A tyrosine in one of the helices of the target, a thioredoxin-dependent peroxiredoxin from Myxococcales, offers a binder both an aromatic ring and polar groups. Around it lie hydrophobic side chains, several charged residues and the N-terminal loop. The starting design was a 90-residue minibinder.

Target sequence: MKPSALAGKHLVLYFYPKDETPGCTKEACAFRDAWKELEQANVVLVGLSTDSLESHKKFAENHKLPFHLVSDEDGAIAKAYGVPSTLGRLARQTIVIGPDGKVKKIYRSVDVSQHAAEIVADVKS

Starting binder: MKYEKLTKEEKEINEKVIEELKEKGKVIKEYSEKNLKIYIFKFKDAIEFFKKYGFLNPEEYDPEEYDKKEGLFILIDGDLFPIPPLPKKQ

A model of the two together, with the target as the first chain:
């Protein structure tokens, strides 16, 4: 059996500290504002924090976020990718997985004012 | 080159990968929301899949890591994203 995994898509996992804080809201809204470009580039975008599913639902509704938000409540996903946690809040880091299924780039430091644009540029390169 | 959507058969094969992994190994964590599912397996239980389909270079890992790390599998609308743990140099 031969899986046809990823099928030419980028997968972008962006970890953030907490729903509804100013920095996290700015980051999520910037990705929302770039959503047309991301979709046209066949990007699958997933945001992750330790907030509950209920918190994520409200966050997405409040800001009209069109991408997936994952509740990593116990931090297991973040730990698998070396994303540190302090007092239950995940560091702001992003992992880009290319169409070949391999890690293309890891952003261990994120500037929320520039991040959505740099991700769009990265997946187009 | 323009991205093409997976066929129904390709999506069924991707879903079977998860079933086969569950038969061979232990799911450490399973997360499900709408059309997204996430499965975490011990690296030792998923490493042969990752090697077989070219998702990692085995030379980048120490054997000690097989029992200590996890592999992540994300399934969205039948699209499978198998993601090995980061190698020791990242």
């Amino acid at each position: 059996m031969k899986p046809s995994a990823l099928a030419g898509k980028h997968l972008v996992l962006y970890f953030y500290p907490k729903d509804e804080t100013p920095g996290c809201t700015k980051e999520a809204c910037a990705f929302r504002d770039a959503w047309k470009e991301l979709e046209q580039a066949n990007v699958v975008l997933v945001g992750l924090s330790t907030d509950s599913l209920e918190s994520h639902k409200k966050f997405a509704e409040n800001h009209k976020l069109p991408f997936h938000l994952v509740s990593d409540e116990d931090g297991a996903i973040a730990k698998a990718y070396g994303v540190p946690s302090t007092l239950g809040r995940l560091a702001r880091q992003t992992i880009v997985i290319g169409p070949d299924g391999k890690v293309k780039k890891i952003y261990r430091s994120v500037d929320v004012s520039q991040h959505a644009a740099e991700i769009v540029a990265d997946v187009k390169s | 080159m323009k991205y093409e959507k997976l066929t129904k058969e390709e999506k069924e094969i991707n879903e079977k990968v998860i079933e086969e992994l569950k038969e061979k190994g232990k799911v450490i964590k399973e997360y499900s929301e709408k059309n997204l599912k996430i499965y975490i397996f011990k690296f030792k239980d998923a490493i042969e899949f990752f090697k077989k389909y070219g998702f990692l270079n085995p030379e980048e890992y120490d054997p000690e890591e097989y029992d200590k790390k996890e592999g992540l599998f994300i399934l969205i609308d039948g699209d499978l994203f198998p993601i090995p743990p980061l190698p020791k140099k990242q």

Every structure and outcome here was computed, with a modelled interface rather than an experiment deciding how each variant fared. The tyrosine is target Y81, and all edits were made in the binder. Each variant was built on and compared with the reference, the best design up to that point.

## Variant 1: Y31E, E70Y

Y31E with E70Y scored far below the reference. In the binder's first strand, Y31 had packed on target V70 and S71 and hydrogen-bonded to the S71 backbone, whereas glutamate only grazed S71. The new Y70, in the third strand, packed on target A80, apparently too little to make up for the lost ring.

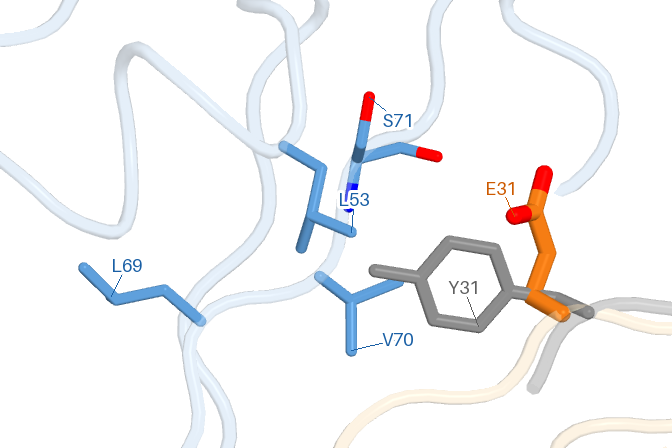
Y31E beside target V70 and S71, with the old side chain gray, the new one orange and target residues blue. Throughout, dashed lines are the polar contacts of just the one model drawn; the description keeps to bonds found in a majority of the models.

## Variant 2: E4D, I83V

E4D and I83V left predicted binding about the same, and neither was kept. Loop residue 4 lost only a glancing contact with target A7. In the fourth strand, the shorter valine no longer reached target L11 but kept the packing on Y81 and I97 and the backbone hydrogen bond to Y81.

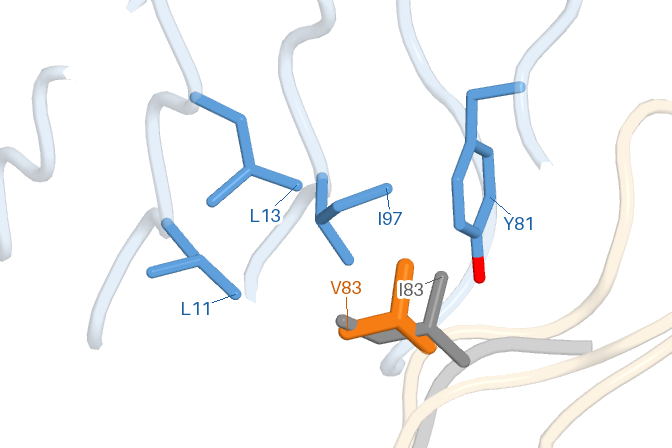
I83V near target L11, Y81 and I97.

## Variant 3: Y3N, P82Y

With Y3N and P82Y, predicted binding was weaker. In the binder's opening loop, Y3 had lain across target A7, G8, K9 and N42 and hydrogen-bonded to K9; the smaller asparagine merely brushed N42. Tyrosine at strand position 82 gave up proline's packing on target A5. Either loss could have mattered.

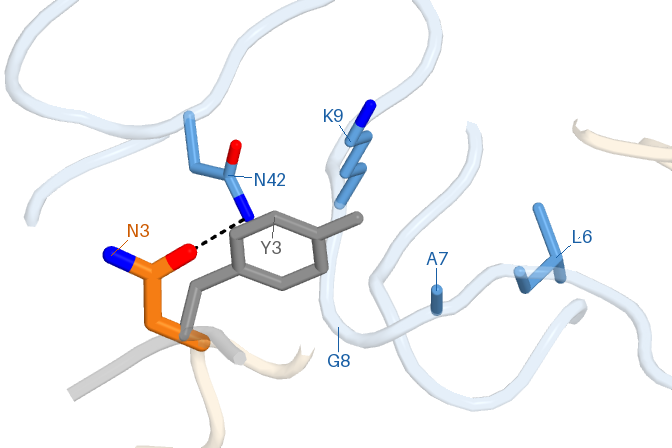
Y3N beside target A7, G8, K9 and N42.

## Variant 4: N14T, F49V

The pair N14T and F49V was expected to reduce affinity greatly. N14, in the first helix, had hydrogen-bonded to the backbone of target S4, and F49, in the second, had packed on target P3. Neither shorter replacement held a contact, and the binder shifted, plausibly because its hold on the N-terminal loop had loosened.

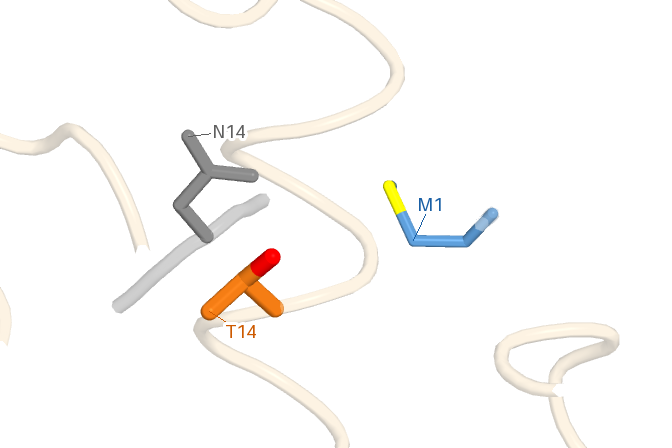
N14T near target M1, with the old binder laid onto the new pose.

## Variant 5: L72Y, L80Y

L72Y plus L80Y scored far lower. In the third strand, L72 had packed on target I77 and Y81, while L80, in the fourth, had hardly touched the target. No reliable pose emerged, so crowding by the larger rings was only a possible explanation.

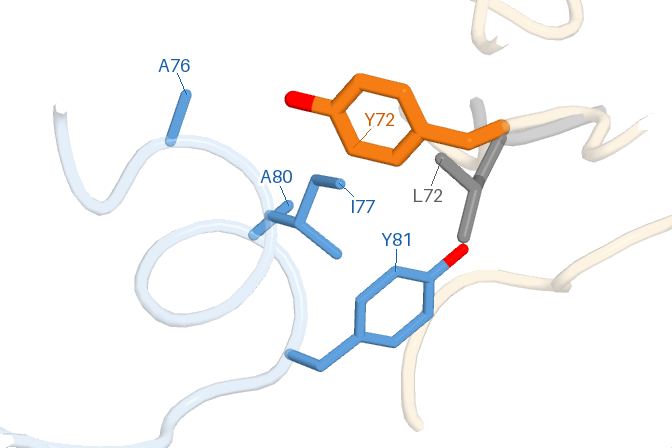
L72Y near target I77 and Y81.

## Variant 6: Y3W, G54A

Y3W and G54A made predicted binding much weaker, and the binder could not be placed with confidence. Tryptophan removed the hydroxyl from the position that had hydrogen-bonded to target K9. Alanine replaced a loop glycine near target K102, perhaps restricting the backbone there.

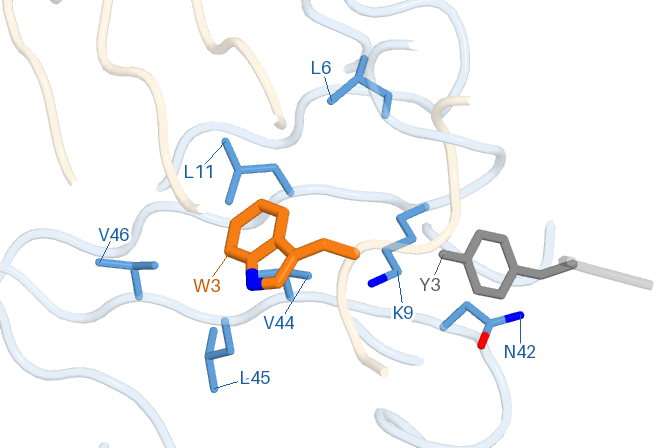
Y3W near target K9 and N42, with the variant laid onto the earlier pose.

## Variant 7: E20L, K29Y

A variant carrying E20L and K29Y scored below the reference. Helix position 20 made no lasting contact either way. In the first strand, K29 traded its salt bridge with target D74 for tyrosine packing on A76 and I77, which suggested that this site preferred a polar partner for the aspartate.

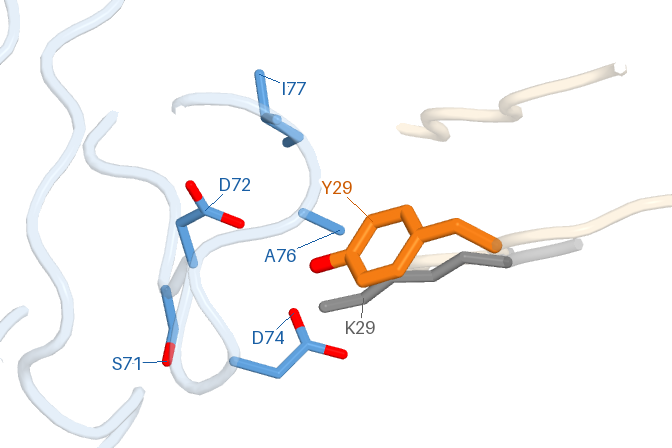
K29Y near target D74, A76 and I77.

## Variant 8: E33F, G54S

For E33F with G54S, predicted binding was far weaker. At first-strand position 33, phenylalanine extended the packing from target L53 to H68 and L69. However, S54 made no stable contact, and binder Y3, E10 and N14 lost contacts with target K9 and S4. Altering the loop glycine may have outweighed the added packing.

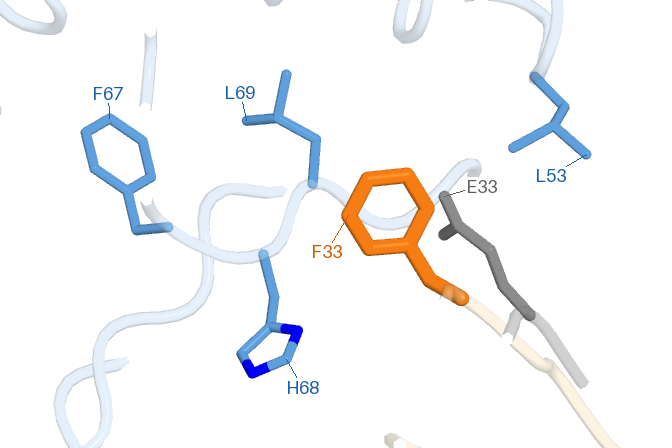
E33F beside target L53, H68 and L69.

## Variant 9: K29N, E33Y

K29N and E33Y scored level with the reference and were not kept. N29 replaced the salt bridge to target D74 with a hydrogen bond, and Y33 covered target L53, H68 and L69 as phenylalanine had. A ring at 33 thus seemed tolerable, pointing suspicion at G54S in the previous variant.

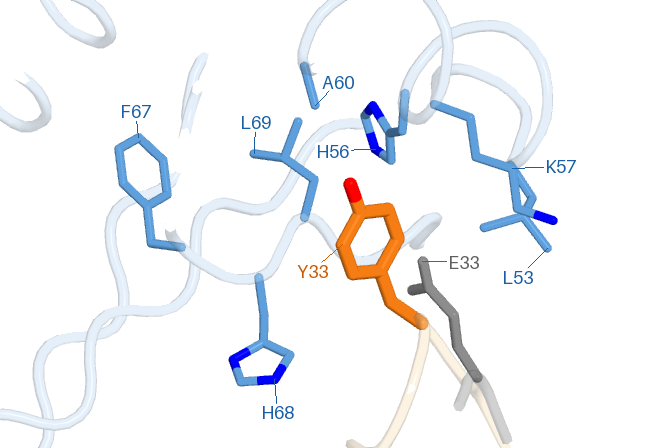
E33Y beside target L53, H68 and L69.

## Variant 10: Y53R, I83V

Together, Y53R and I83V were expected to enhance affinity. In the second helix, arginine kept tyrosine's packing on target P3 but lost its contacts with M1 and K2. V83 again held target Y81 and I97, while binder P84 gained a backbone hydrogen bond to Y81 and P87 packed on target V103. The neutral result of variant 2 hinted that arginine contributed, though neither edit was tested alone. This became the reference.

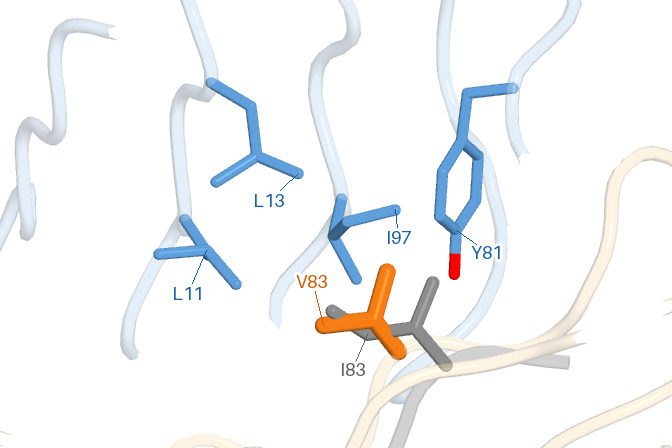
I83V beside target L11, Y81 and I97.

## Variant 11: K2L, R53Y

K2L combined with R53Y scored below the new reference. Loop residue 2 only skimmed the target near N42, before and after. The restored tyrosine packed on target K2 and P3, while binder F55 lost target G101. The result fitted a preference for arginine at 53, although the contacts did not show why.

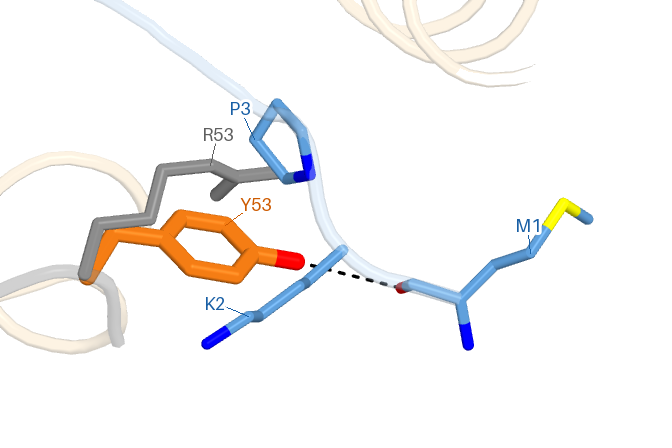
R53Y near target M1, K2 and P3.

## Variant 12: I13A, F55T

Predicted binding was stronger with I13A and F55T. In the first helix, position 13 moved its contact from target M1 to K2. Loop residue 55 left target P3 and D100, kept G101 and reached L6, and the binder's own L6 gained packing on target L6 and A7. Smaller side chains may have let the N-terminal loop settle closer. Both edits were carried forward.

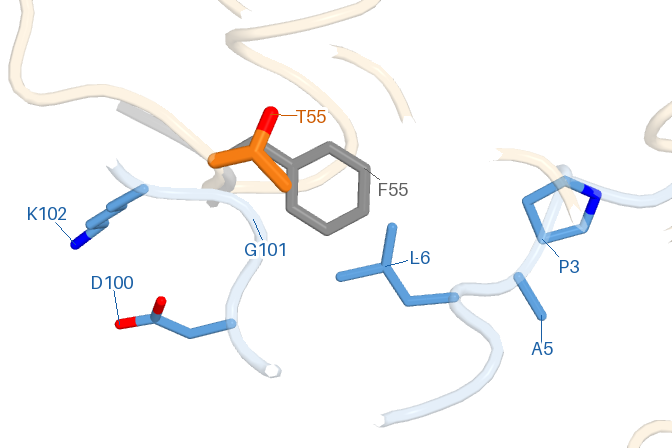
F55T among target P3, L6, D100 and G101.

## Variant 13: L56G, L86D

L56G and L86D were expected to reduce affinity. In the binder's final loop, aspartate gained a salt bridge with target R108 and a backbone hydrogen bond with A80, but gave up leucine's packing on Y81. Loop position 56 stayed marginal, while neighbouring N57 lost its hydrogen bond to target K102. The new polar contacts apparently did not cover these losses.

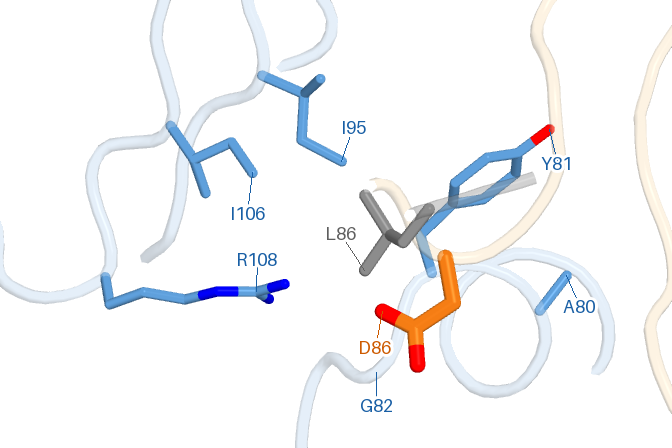
L86D near target A80, Y81 and R108.

## Variant 14: I40L, I74R

The combination of I40L and I74R scored far below the reference. Second-strand position 40 still packed on target A76, but arginine in the third strand lost isoleucine's contact with target L11, and the pose moved. A charge facing this hydrophobic patch was the likelier cause.

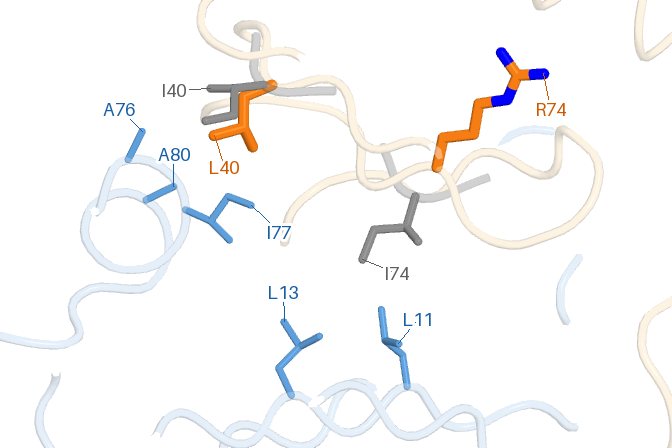
I40L and I74R near target A76 and L11.

## Variant 15: A13S, G54V

A13S with G54V weakened predicted binding. S13 touched target S4 instead of K2. V54 packed on target G101, but binder T55 lost that contact, N57 lost its bond to target K102, and L72 lost target I77. Valine may have distorted a loop that depended on glycine's flexibility.

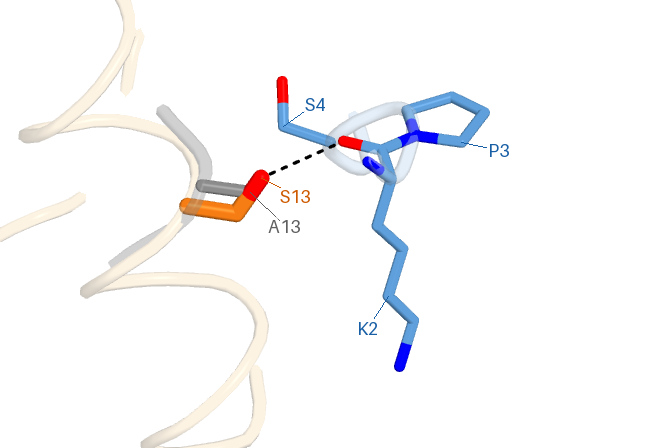
A13S near target K2, P3 and S4.

## Variant 16: L36E, R53N

L36E and R53N were expected to reduce affinity sharply. In the second strand, E36 kept leucine's packing on target H68 and added a hydrogen bond to it. Asparagine, shorter than arginine, lost the hydrogen bond that R53 made to target S4 in this reference. The binder shifted, and its Y3 came away from target K9 and N42.

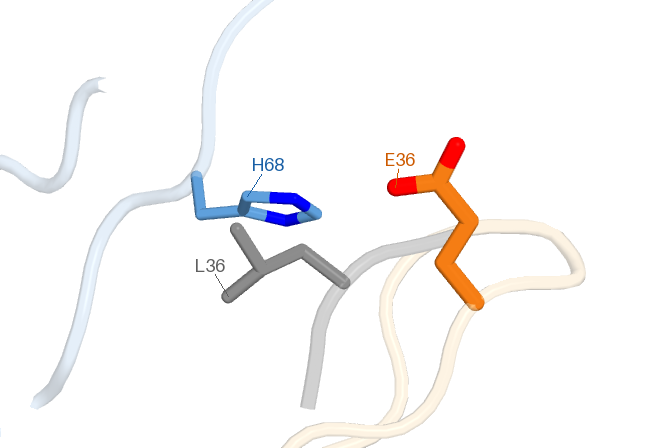
L36E beside target H68, with the old binder laid onto the new pose.

## Variant 17: L36E, P84A

Pairing L36E with P84A gave a far lower score and no trustworthy pose. Alanine removed the rigid loop proline whose backbone had bonded to target Y81. A second large drop with E36 suggested that a charge was poorly suited to the spot against target H68.

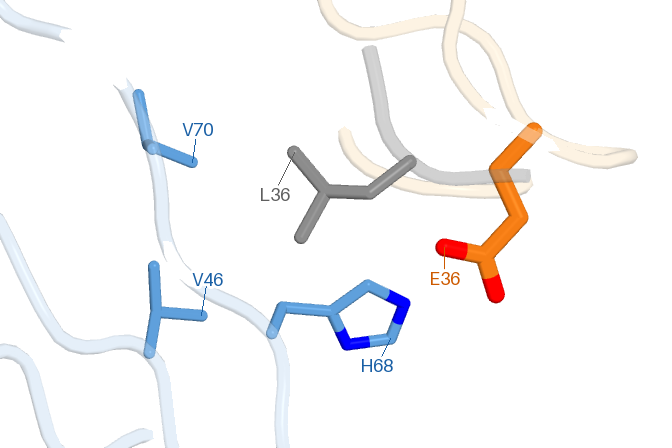
L36E near target V46, H68 and V70, with the variant laid onto the earlier pose.

## Variant 18: L36A, L72I

With L36A and L72I, predicted binding was much weaker. A36 still touched target H68, and I72 kept the packing on target I77 and Y81 and the backbone bond to Y81. Binder L6, E10 and N14 lost contacts along the target's N-terminal loop, but the edited positions' own contacts did not explain the drop.

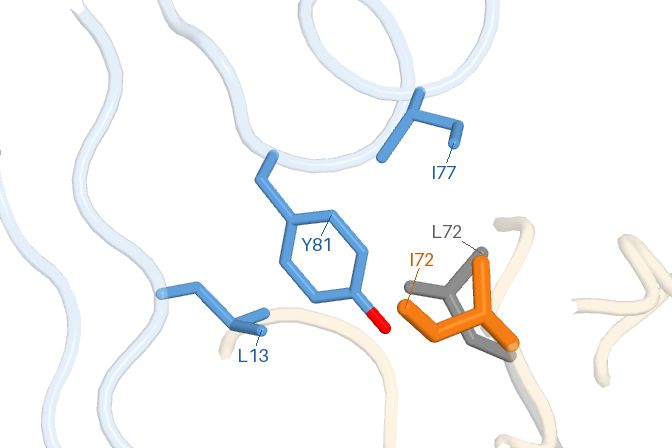
L72I beside target I77 and Y81.

## Variant 19: F49Y, G71A

F49Y and G71A scored above the reference. F49 had no persistent contact in that design, whereas tyrosine, with its added hydroxyl, hydrogen-bonded to target S4. Binder N14 also gained a bond to S4 as R53 lost one. Third-strand position 71 only grazed target Y81 either way, so the new bonds were the more visible explanation. Both edits were kept.

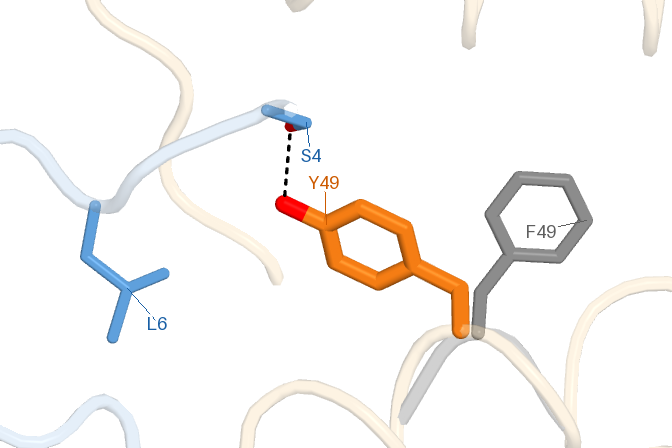
F49Y near target S4 and L6.

## The design and its site

Variant 19 was the best overall, carrying I13A, F49Y, Y53R, F55T, G71A and I83V. Its predicted binding was far stronger than that of the starting design, and its interface was modelled with confidence.

Final binder: MKYEKLTKEEKEANEKVIEELKEKGKVIKEYSEKNLKIYIFKFKDAIEYFKKRGTLNPEEYDPEEYDKKEALFILIDGDLFPVPPLPKKQ

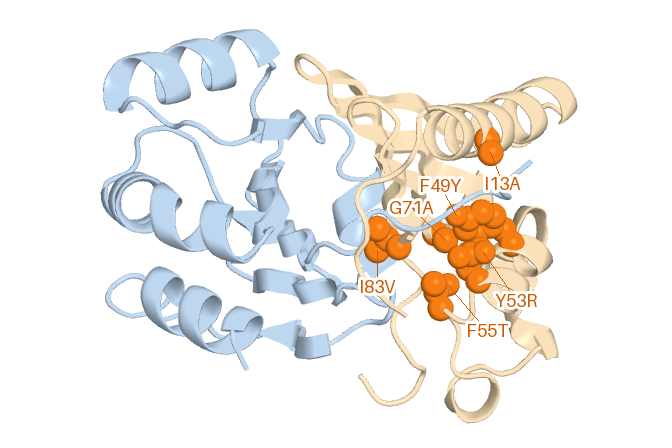
The final complex, with the target pale blue, the binder pale orange and side chains that differ from the start as orange spheres.

The predictions favored aliphatic side chains on the target's hydrophobic surface. Binder L72, V83 and L86 packed around target Y81, supported by backbone hydrogen bonds from positions 72, 83 and 84. Binder L36 lay on target V46 and H68, I38 on V70 and I77, and I74 and F81 on L11.

At the target's N-terminal loop, they favored hydrogen-bonding partners for S4 (binder N14, Y49 and R53), small residues at 13 and 55, and Y3 against target K9. Charged target residues had polar partners, with binder K29 and Y31 meeting D74, and D79 meeting K9.

Because edits came in pairs, the cautions remain inferences. The predictions went against charges at binder positions 31, 36, 74 and 86, and against replacing Y3, L36, G54 or L72. An extra ring or salt bridge did not secure a gain when contacts elsewhere were lost.